# Side-chain replacements in a minibinder against acyl carrier protein

The target is acyl carrier protein from Bacillota.

Target sequence: MEIKEKIREILVNTIEGLKGKNLKYDEQLITTGYIDSYEIIQLMEVFENEFFVKIDIEKISLSNFETIDAMSTLILEMKGESHE

Starting binder sequence: NAREEIRRRIRRLKNAEDAFGYFIRRVAESERAEGGEFLFEQFEEDFKRKVKELFDEFEEELTEEEREVIEEYENRFREKSDEMERILRRKSQ

The two are predicted to dock like this:
Amino acid sequence: MEIKEKIREILVNTIEGLKGKNLKYDEQLITTGYIDSYEIIQLMEVFENEFFVKIDIEKISLSNFETIDAMSTLILEMKGESHE
Amino acid sequence: NAREEIRRRIRRLKNAEDAFGYFIRRVAESERAEGGEFLFEQFEEDFKRKVKELFDEFEEELTEEEREVIEEYENRFREKSDEMERILRRKSQ
């Protein structure tokens, strides 16, 4: 499953306000109020488990979680930093 | 109905308070805290807003037991906020 499709699946299954939505990859999720601050922490934990990465707390920003595109970029960056 | 919505709102407060505990642990483990400080401010604003909205919207429907539970979550959240402030102060040097 492609990374962005997996992220979309996680979002609609994890975030109550997103259930049943057909999210576009560039749809803003923080600005719209669909995802609040504590849900970002929930997503961080789920993404770490599902993608086998560790997301640095320094990289947790509203812009990194604003869209599926941004989340995909963050995860790929964390995978690149996890040499070996 | 109002009862179901109140239960949902209280559950969300509990979940937010629990997520804050995890967040604190991740910040404590981190070498730097810049992202943590910004998100911490958002956490506080969001939690306070959720509590205010719950009381404003359901003031007459909330039972005393429910009010006590909400106050307990507020107390736990404040304790965690104090802990986070101490952690962030140490990291800012």

All structures and outcomes described here are computed predictions, and none has been measured.

1. What does R8Y, in the binder's first helix, do to the starting design? By the score it makes no real difference, so the start remains the incumbent, the best design so far. Arg8 only grazes the target's Glu16, whereas the tyrosine rests against it. The salt bridge to Glu16 meanwhile passes from binder Arg12 to Arg11, suggesting that neighbouring arginines can cover for each other.

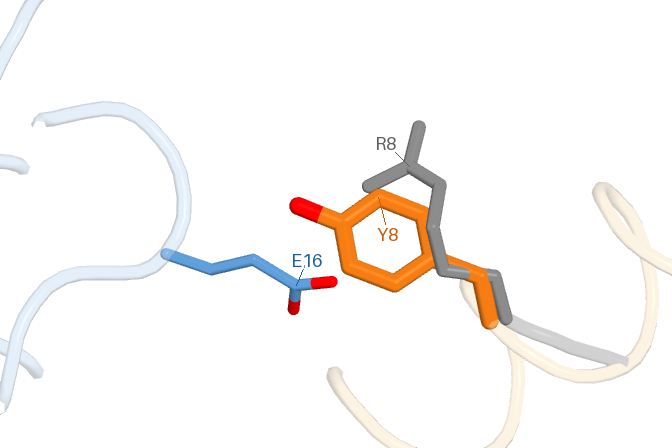
R8Y beside target Glu16, with the old side chain gray, the new one orange and the target blue. Only one of the repeated predictions is pictured each time, with dashes for its possible hydrogen bonds; the description keeps to bonds found in a majority of the models.

2. How does A16G+F23E+F38L, spanning the first two helices, fare? This mutant is far inferior by the score and cannot be placed reliably on the target. In the incumbent, Ala16 meets target Tyr38, Phe23 covers target Ile41 and Ile57, and Phe38 lies against target Leu62. Burying a carboxylate between isoleucines is probably costly, and glycine may loosen the helix, but the replacements cannot be judged separately.

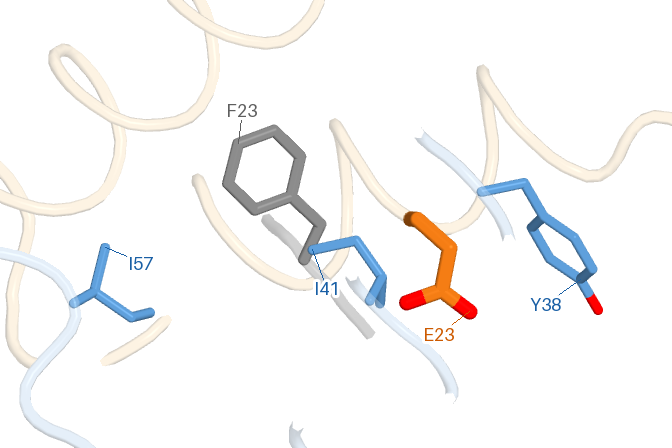
F23E with target Tyr38, Ile41 and Ile57.

3. What follows from F23M alone? The mutant is inferior by the score. Methionine keeps the contact with target Ile41 but loses Ile57, and binder Tyr22 gives up its packing on target Glu45 and its hydrogen bond to Glu48. New contacts elsewhere do not compensate. A flexible, unbranched chain may support this part of the first helix less well than a ring does.

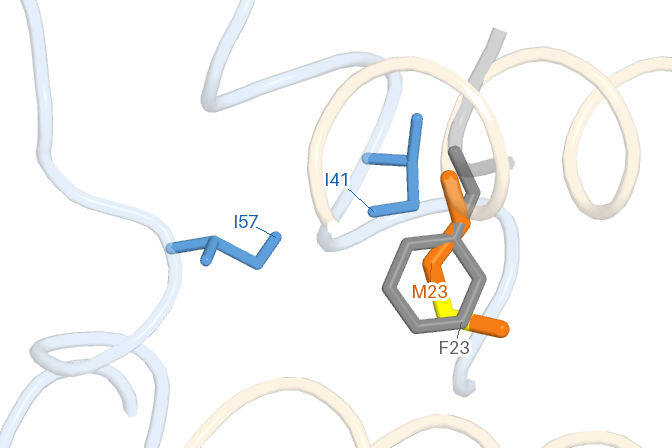
F23M with target Ile41 and Ile57.

4. Does the charge reversal R32D, in the loop after the first helix, matter? It leaves the design about level with the incumbent and is not kept. Arg32 only brushes target Ile57 and Glu58, and the aspartate brings a like charge close to Glu58. Water and loop flexibility may soften the expected repulsion.

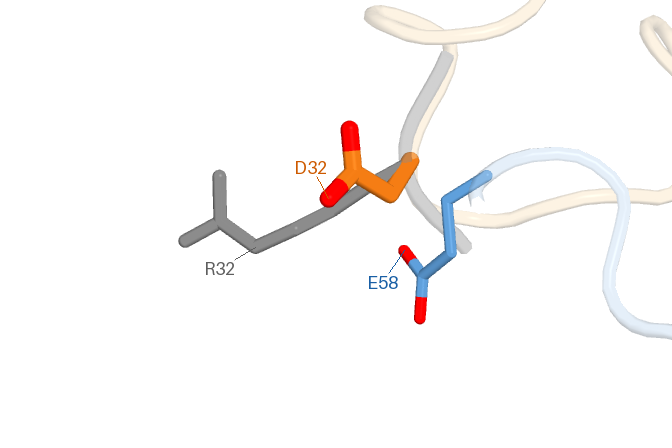
R32D with target Glu58.

5. Where does D18N+F23L, both in the first helix, stand? It roughly ties with the incumbent, which stays. Binder position 18 has no lasting target contact in either form. Leu23 reaches target Ile41 and Ile57 only lightly, and binder Val27 and Ser30 leave Ile57, while Leu39 gains target Ile60. The contacts do not clearly explain why this mutant holds up when the methionine mutant does not.

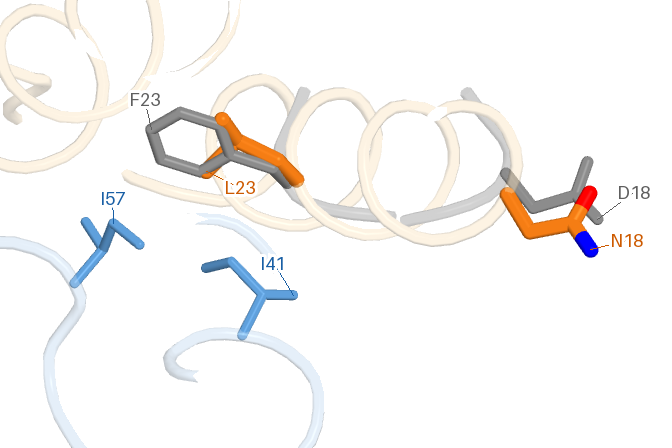
F23L and D18N, with target Ile41 and Ile57.

6. What happens with A19M+R26Y+V27I, along the first helix? The result is far inferior by the score, with no trustworthy bound arrangement. Ala19 ordinarily sits against target Tyr38 and Ile41, and Val27 against target Ile57. Arg26 lies on target Met44, pairs with Glu48 and hydrogen-bonds to the Ile55 backbone. Bulkier groups along this face might hold the helix away from the target, though no single replacement can be blamed.

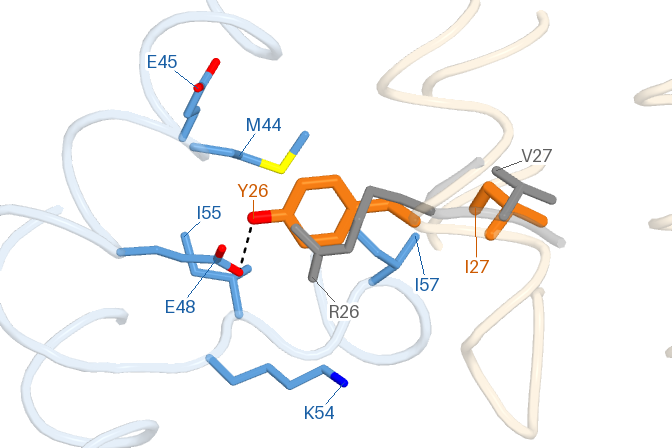
R26Y and V27I, with target Met44, Glu45, Glu48, Lys54, Ile55 and Ile57.

7. How does K50L, in the second helix, compare? The score scarcely separates it from the incumbent, and lysine stays. Lys50 forms a salt bridge with target Asp36 and leans on Tyr38; leucine preserves only the Tyr38 contact. The bridge therefore seems dispensable here, perhaps because pairing the charges barely repays the cost of taking them from water.

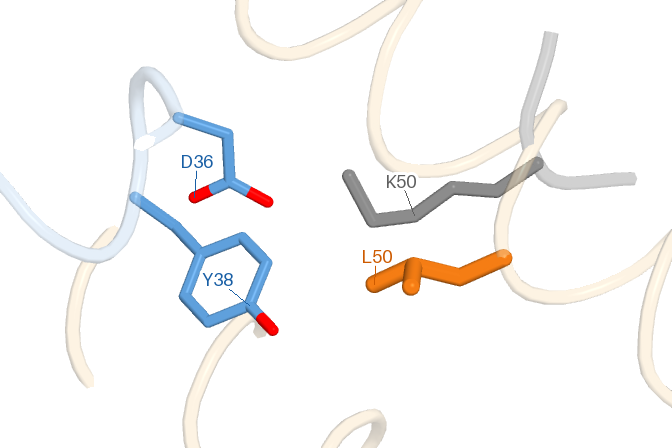
K50L with target Asp36 and Tyr38.

8. What is the effect of F23A+L39Y, in the first and second helices? By the score the mutant is inferior, and its position on the target is uncertain. Alanine removes the ring that covers target Ile41 and Ile57, while tyrosine adds bulk and a hydroxyl where Leu39 meets target Ser37 and Ile41. A cavity, crowding or both could be responsible.

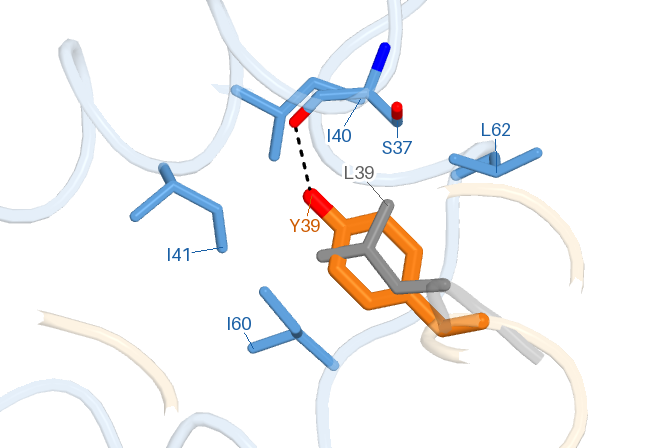
L39Y with target Ser37, Ile40, Ile41, Ile60 and Leu62.

9. What comes of A19Q+G35Q+F43R, again across the first two helices? It proves far inferior by the score and yields no dependable model of the complex. Gly35 has only glancing contact with the target, but Ala19 and Phe43 both rest on target Tyr38 and Ile41, with Phe43 also reaching Ser37. An amide and a charge probably suit that largely nonpolar surface poorly, although their effects are not isolated.

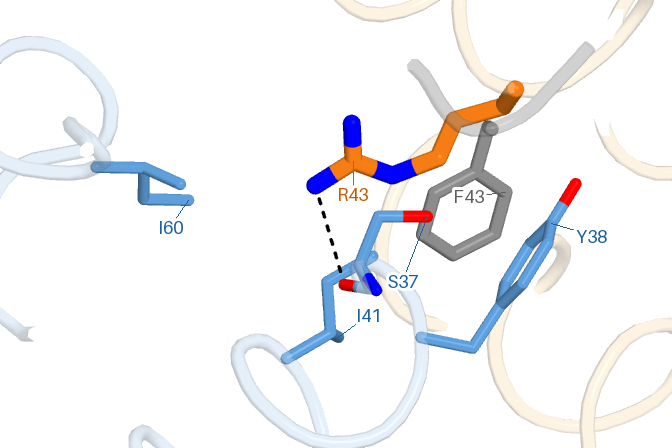
F43R with target Ser37, Tyr38, Ile41 and Ile60.

10. How does R26L, late in the first helix, perform? It is superior by the score and becomes the incumbent. Arginine's contact with target Met44, salt bridge to Glu48 and hydrogen bond to the Ile55 backbone give way to leucine packing against Ile55 and Ile57. The backbones of binder Glu31 and Arg32 also gain hydrogen bonds to target Glu58. A compact aliphatic group apparently suits these isoleucines well enough to outweigh the lost polar contacts.

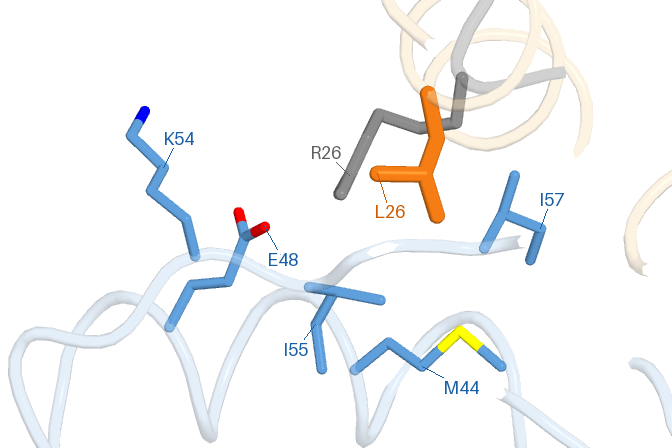
R26L with target Met44, Glu48, Lys54, Ile55 and Ile57.

11. With Leu26 in place, what does S30N+K50Y do? The pair is inferior by the score. In the loop, Asn30 settles against target Ile57, which serine only skims, but the Glu31 backbone loses its hydrogen bond to target Glu58. Tyr50 keeps neither of lysine's contacts, with target Asp36 and Tyr38. Since the tolerated Leu50 retains Tyr38, losing that packing may matter more than losing the bridge, though the loop change could equally be the cause.

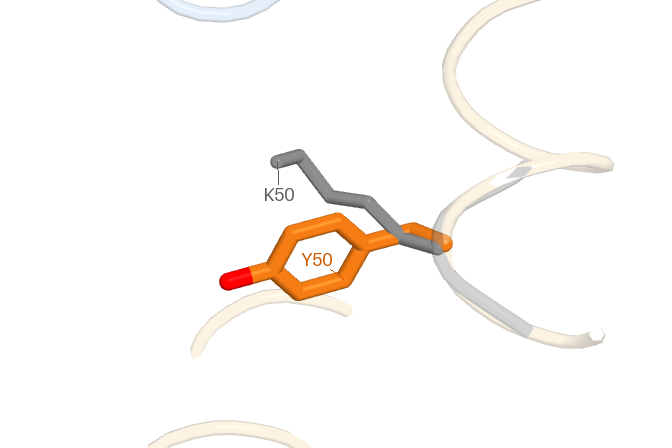
K50Y, with the old binder laid onto the new pose and no target residue near enough to draw.

12. What does F43N, in the second helix, do by itself? This mutant is far inferior by the score, and no convincing placement on the target emerges. Phe43 spans target Ser37, Tyr38 and Ile41, a surface that a short, polar asparagine is unlikely to cover. As a lone replacement, it points directly to a need for nonpolar packing at binder position 43.

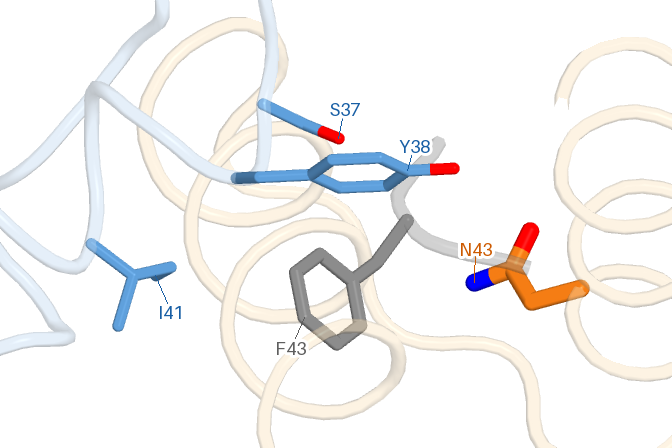
F43N laid onto the earlier design's pose, with target Ser37, Tyr38 and Ile41.

13. How does R12Q+G35Q+E74Q, one replacement in each helix, turn out? Superior by the score, it takes over as the incumbent. Binder position 12 trades salt bridges with target Asp36 and Glu39 for packing on Tyr38. Gln35 lies against target Glu58, which glycine hardly reaches, and the backbone hydrogen bonds to Glu58 move from binder Glu31 and Arg32 to Glu34, Gln35 and Gly36. Position 74 stays out of steady contact. The free backbone NH groups at the start of a helix suit a carboxylate, which may explain the gain, but the credit cannot be divided among the replacements.

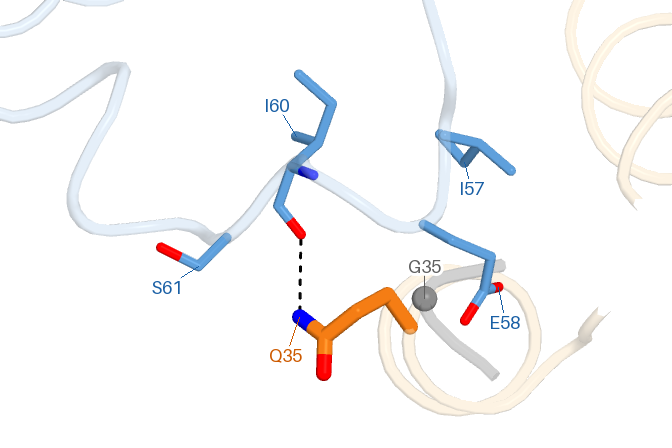
G35Q with target Ile57, Glu58, Ile60 and Ser61.

14. What about R11Y+F38G, in the first and second helices? By the score it is inferior to the new incumbent. Arg11's salt bridge to target Glu16 and Phe38's contact with target Leu62 both vanish, and neither new residue finds a stable partner. Either loss could matter, as could glycine's low helix propensity.

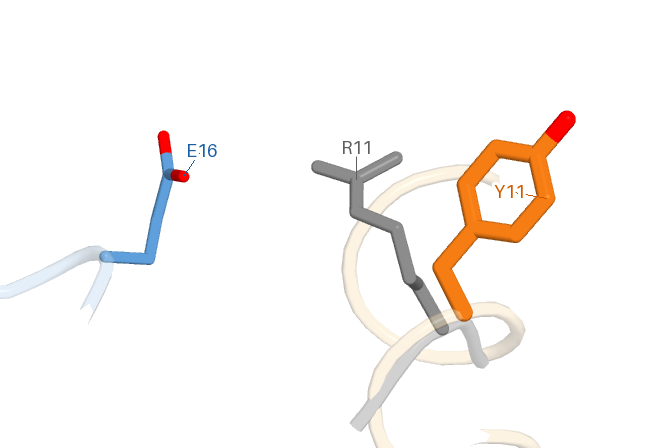
R11Y with target Glu16.

15. Where does F43L+D56E, both in the second helix, land? The mutant is superior by the score, and both replacements are carried forward. Leu43 keeps the packing on target Ser37, Tyr38 and Ile41 and adds a hydrogen bond from its backbone to Tyr38. Binder Phe47 and Phe77 now reach Tyr38 too, although Lys50 leaves it and Asp46 loses its bond to the Ser37 backbone. The smaller leucine plausibly lets the target's ring sit deeper among the helices. Binder position 56 has no steady target contact before or after, but an indirect contribution remains possible.

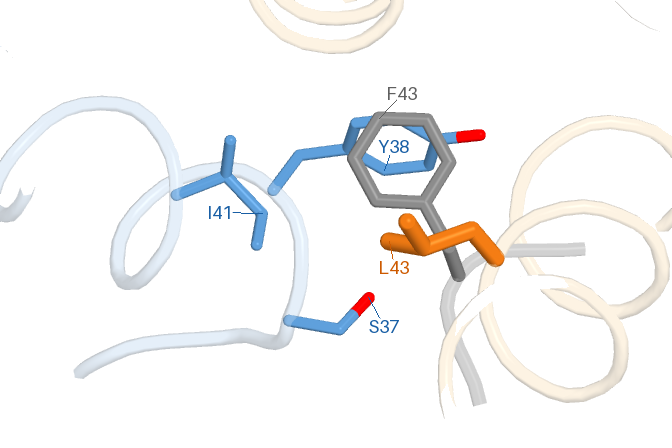
F43L with target Ser37, Tyr38 and Ile41.

16. Does E29G, at the end of the first helix, change anything? The score is essentially unmoved, and the incumbent keeps its glutamate. Glycine removes the salt bridge to target Lys54 and supplies nothing in its place. As at binder position 50, an ion pair visible in the model seems to contribute little.

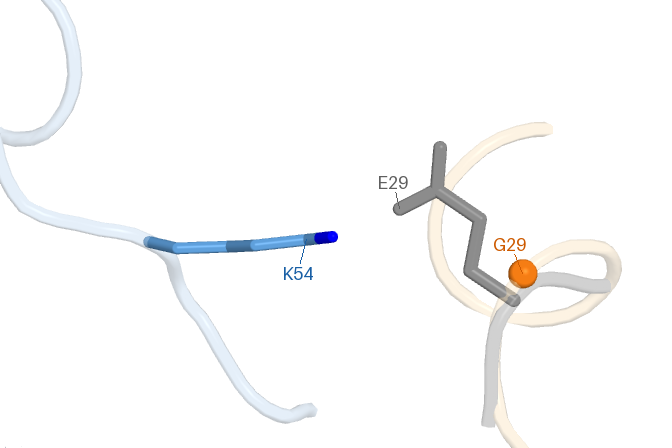
E29G with target Lys54.

17. What results from L39I, a change of branching in the second helix? Mutant and incumbent are comparable by the score, so leucine remains. Leu39 by now touches target Ile57 and Leu62, whereas isoleucine holds only Ile57. An aliphatic side chain of this size appears sufficient in either shape.

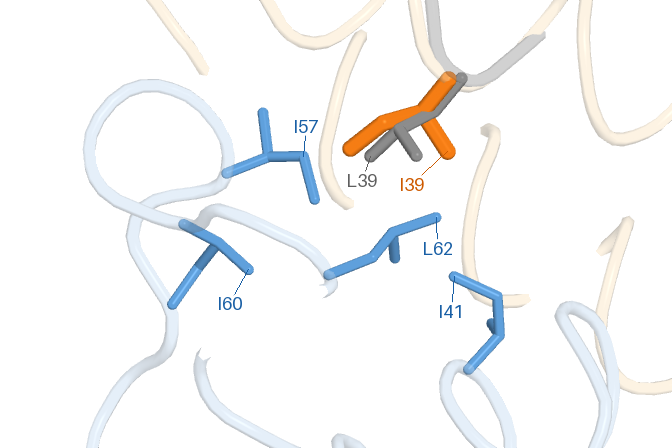
L39I with target Ile41, Ile57, Ile60 and Leu62.

18. How does R8Q+S30A, in the first helix and the following loop, compare? It is on a par with the incumbent and is not adopted. Before and after, binder position 8 only grazes target Glu16, and position 30 only skims target Asp56, Ile57 and Glu58. With so little contact, there is presumably little to gain or lose.

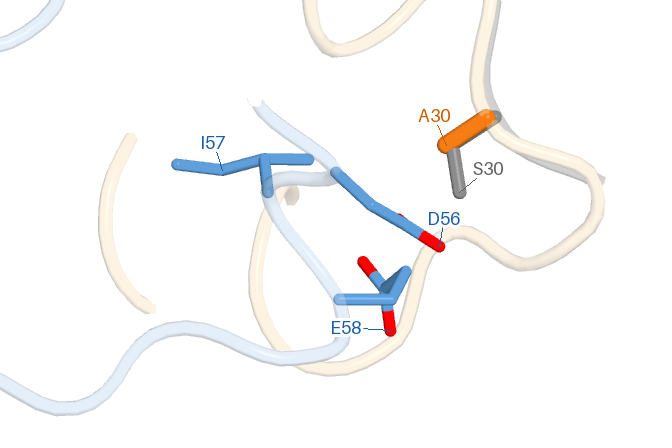
S30A with target Asp56, Ile57 and Glu58.

The best design overall is mutant 15, which carries R12Q+R26L+G35Q+F43L+D56E+E74Q. It is far superior to the start by the score, and its interface is predicted with confidence.

Final binder sequence: NAREEIRRRIRQLKNAEDAFGYFIRLVAESERAEQGEFLFEQLEEDFKRKVKELFEEFEEELTEEEREVIEEYQNRFREKSDEMERILRRKSQ

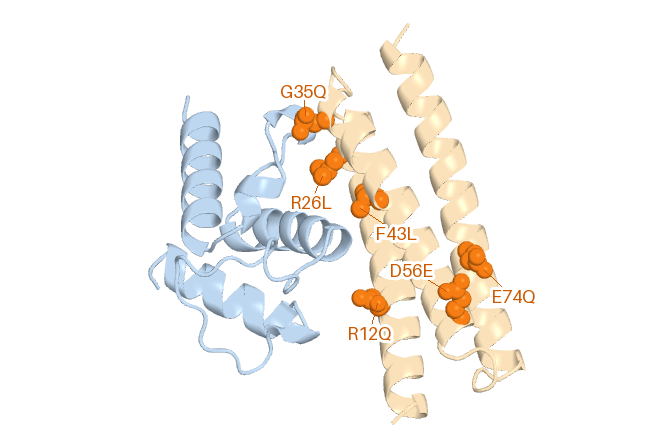
The whole final complex, with the target pale blue, the binder pale orange and the side chains that differ from the start as orange spheres.

The predictions favor a binder that covers the target's Tyr38, Ile41, Ile55, Ile57 and Leu62 with well-fitted nonpolar side chains. The clearest evidence is for leucine at binder position 26 and a hydrophobic residue at 43, where the best design also has leucine. Phe23 and an aliphatic residue at 39 extend this surface, Ala16 and Ala19 allow a close approach, and Phe20, Phe47 and Phe77 gather around target Tyr38.

Among polar contacts, the favored design offers the backbone of binder residues 34 to 36 to target Glu58, with hydrogen bonds from Tyr22 to target Glu48 and from Asp46 to target Ser37. Individual salt bridges appear less important to predicted binding, since those from binder positions 26, 29 and 50 can each be given up without a net penalty.

The predictions argue most directly against asparagine at binder position 43 and methionine at 23. Less certainly, because the evidence comes from combined replacements, they disfavor charges at 23 or 43, long side chains at 19, tyrosine at 26, 39 or 50, and cutting Phe23 or Phe38 down to a tiny residue.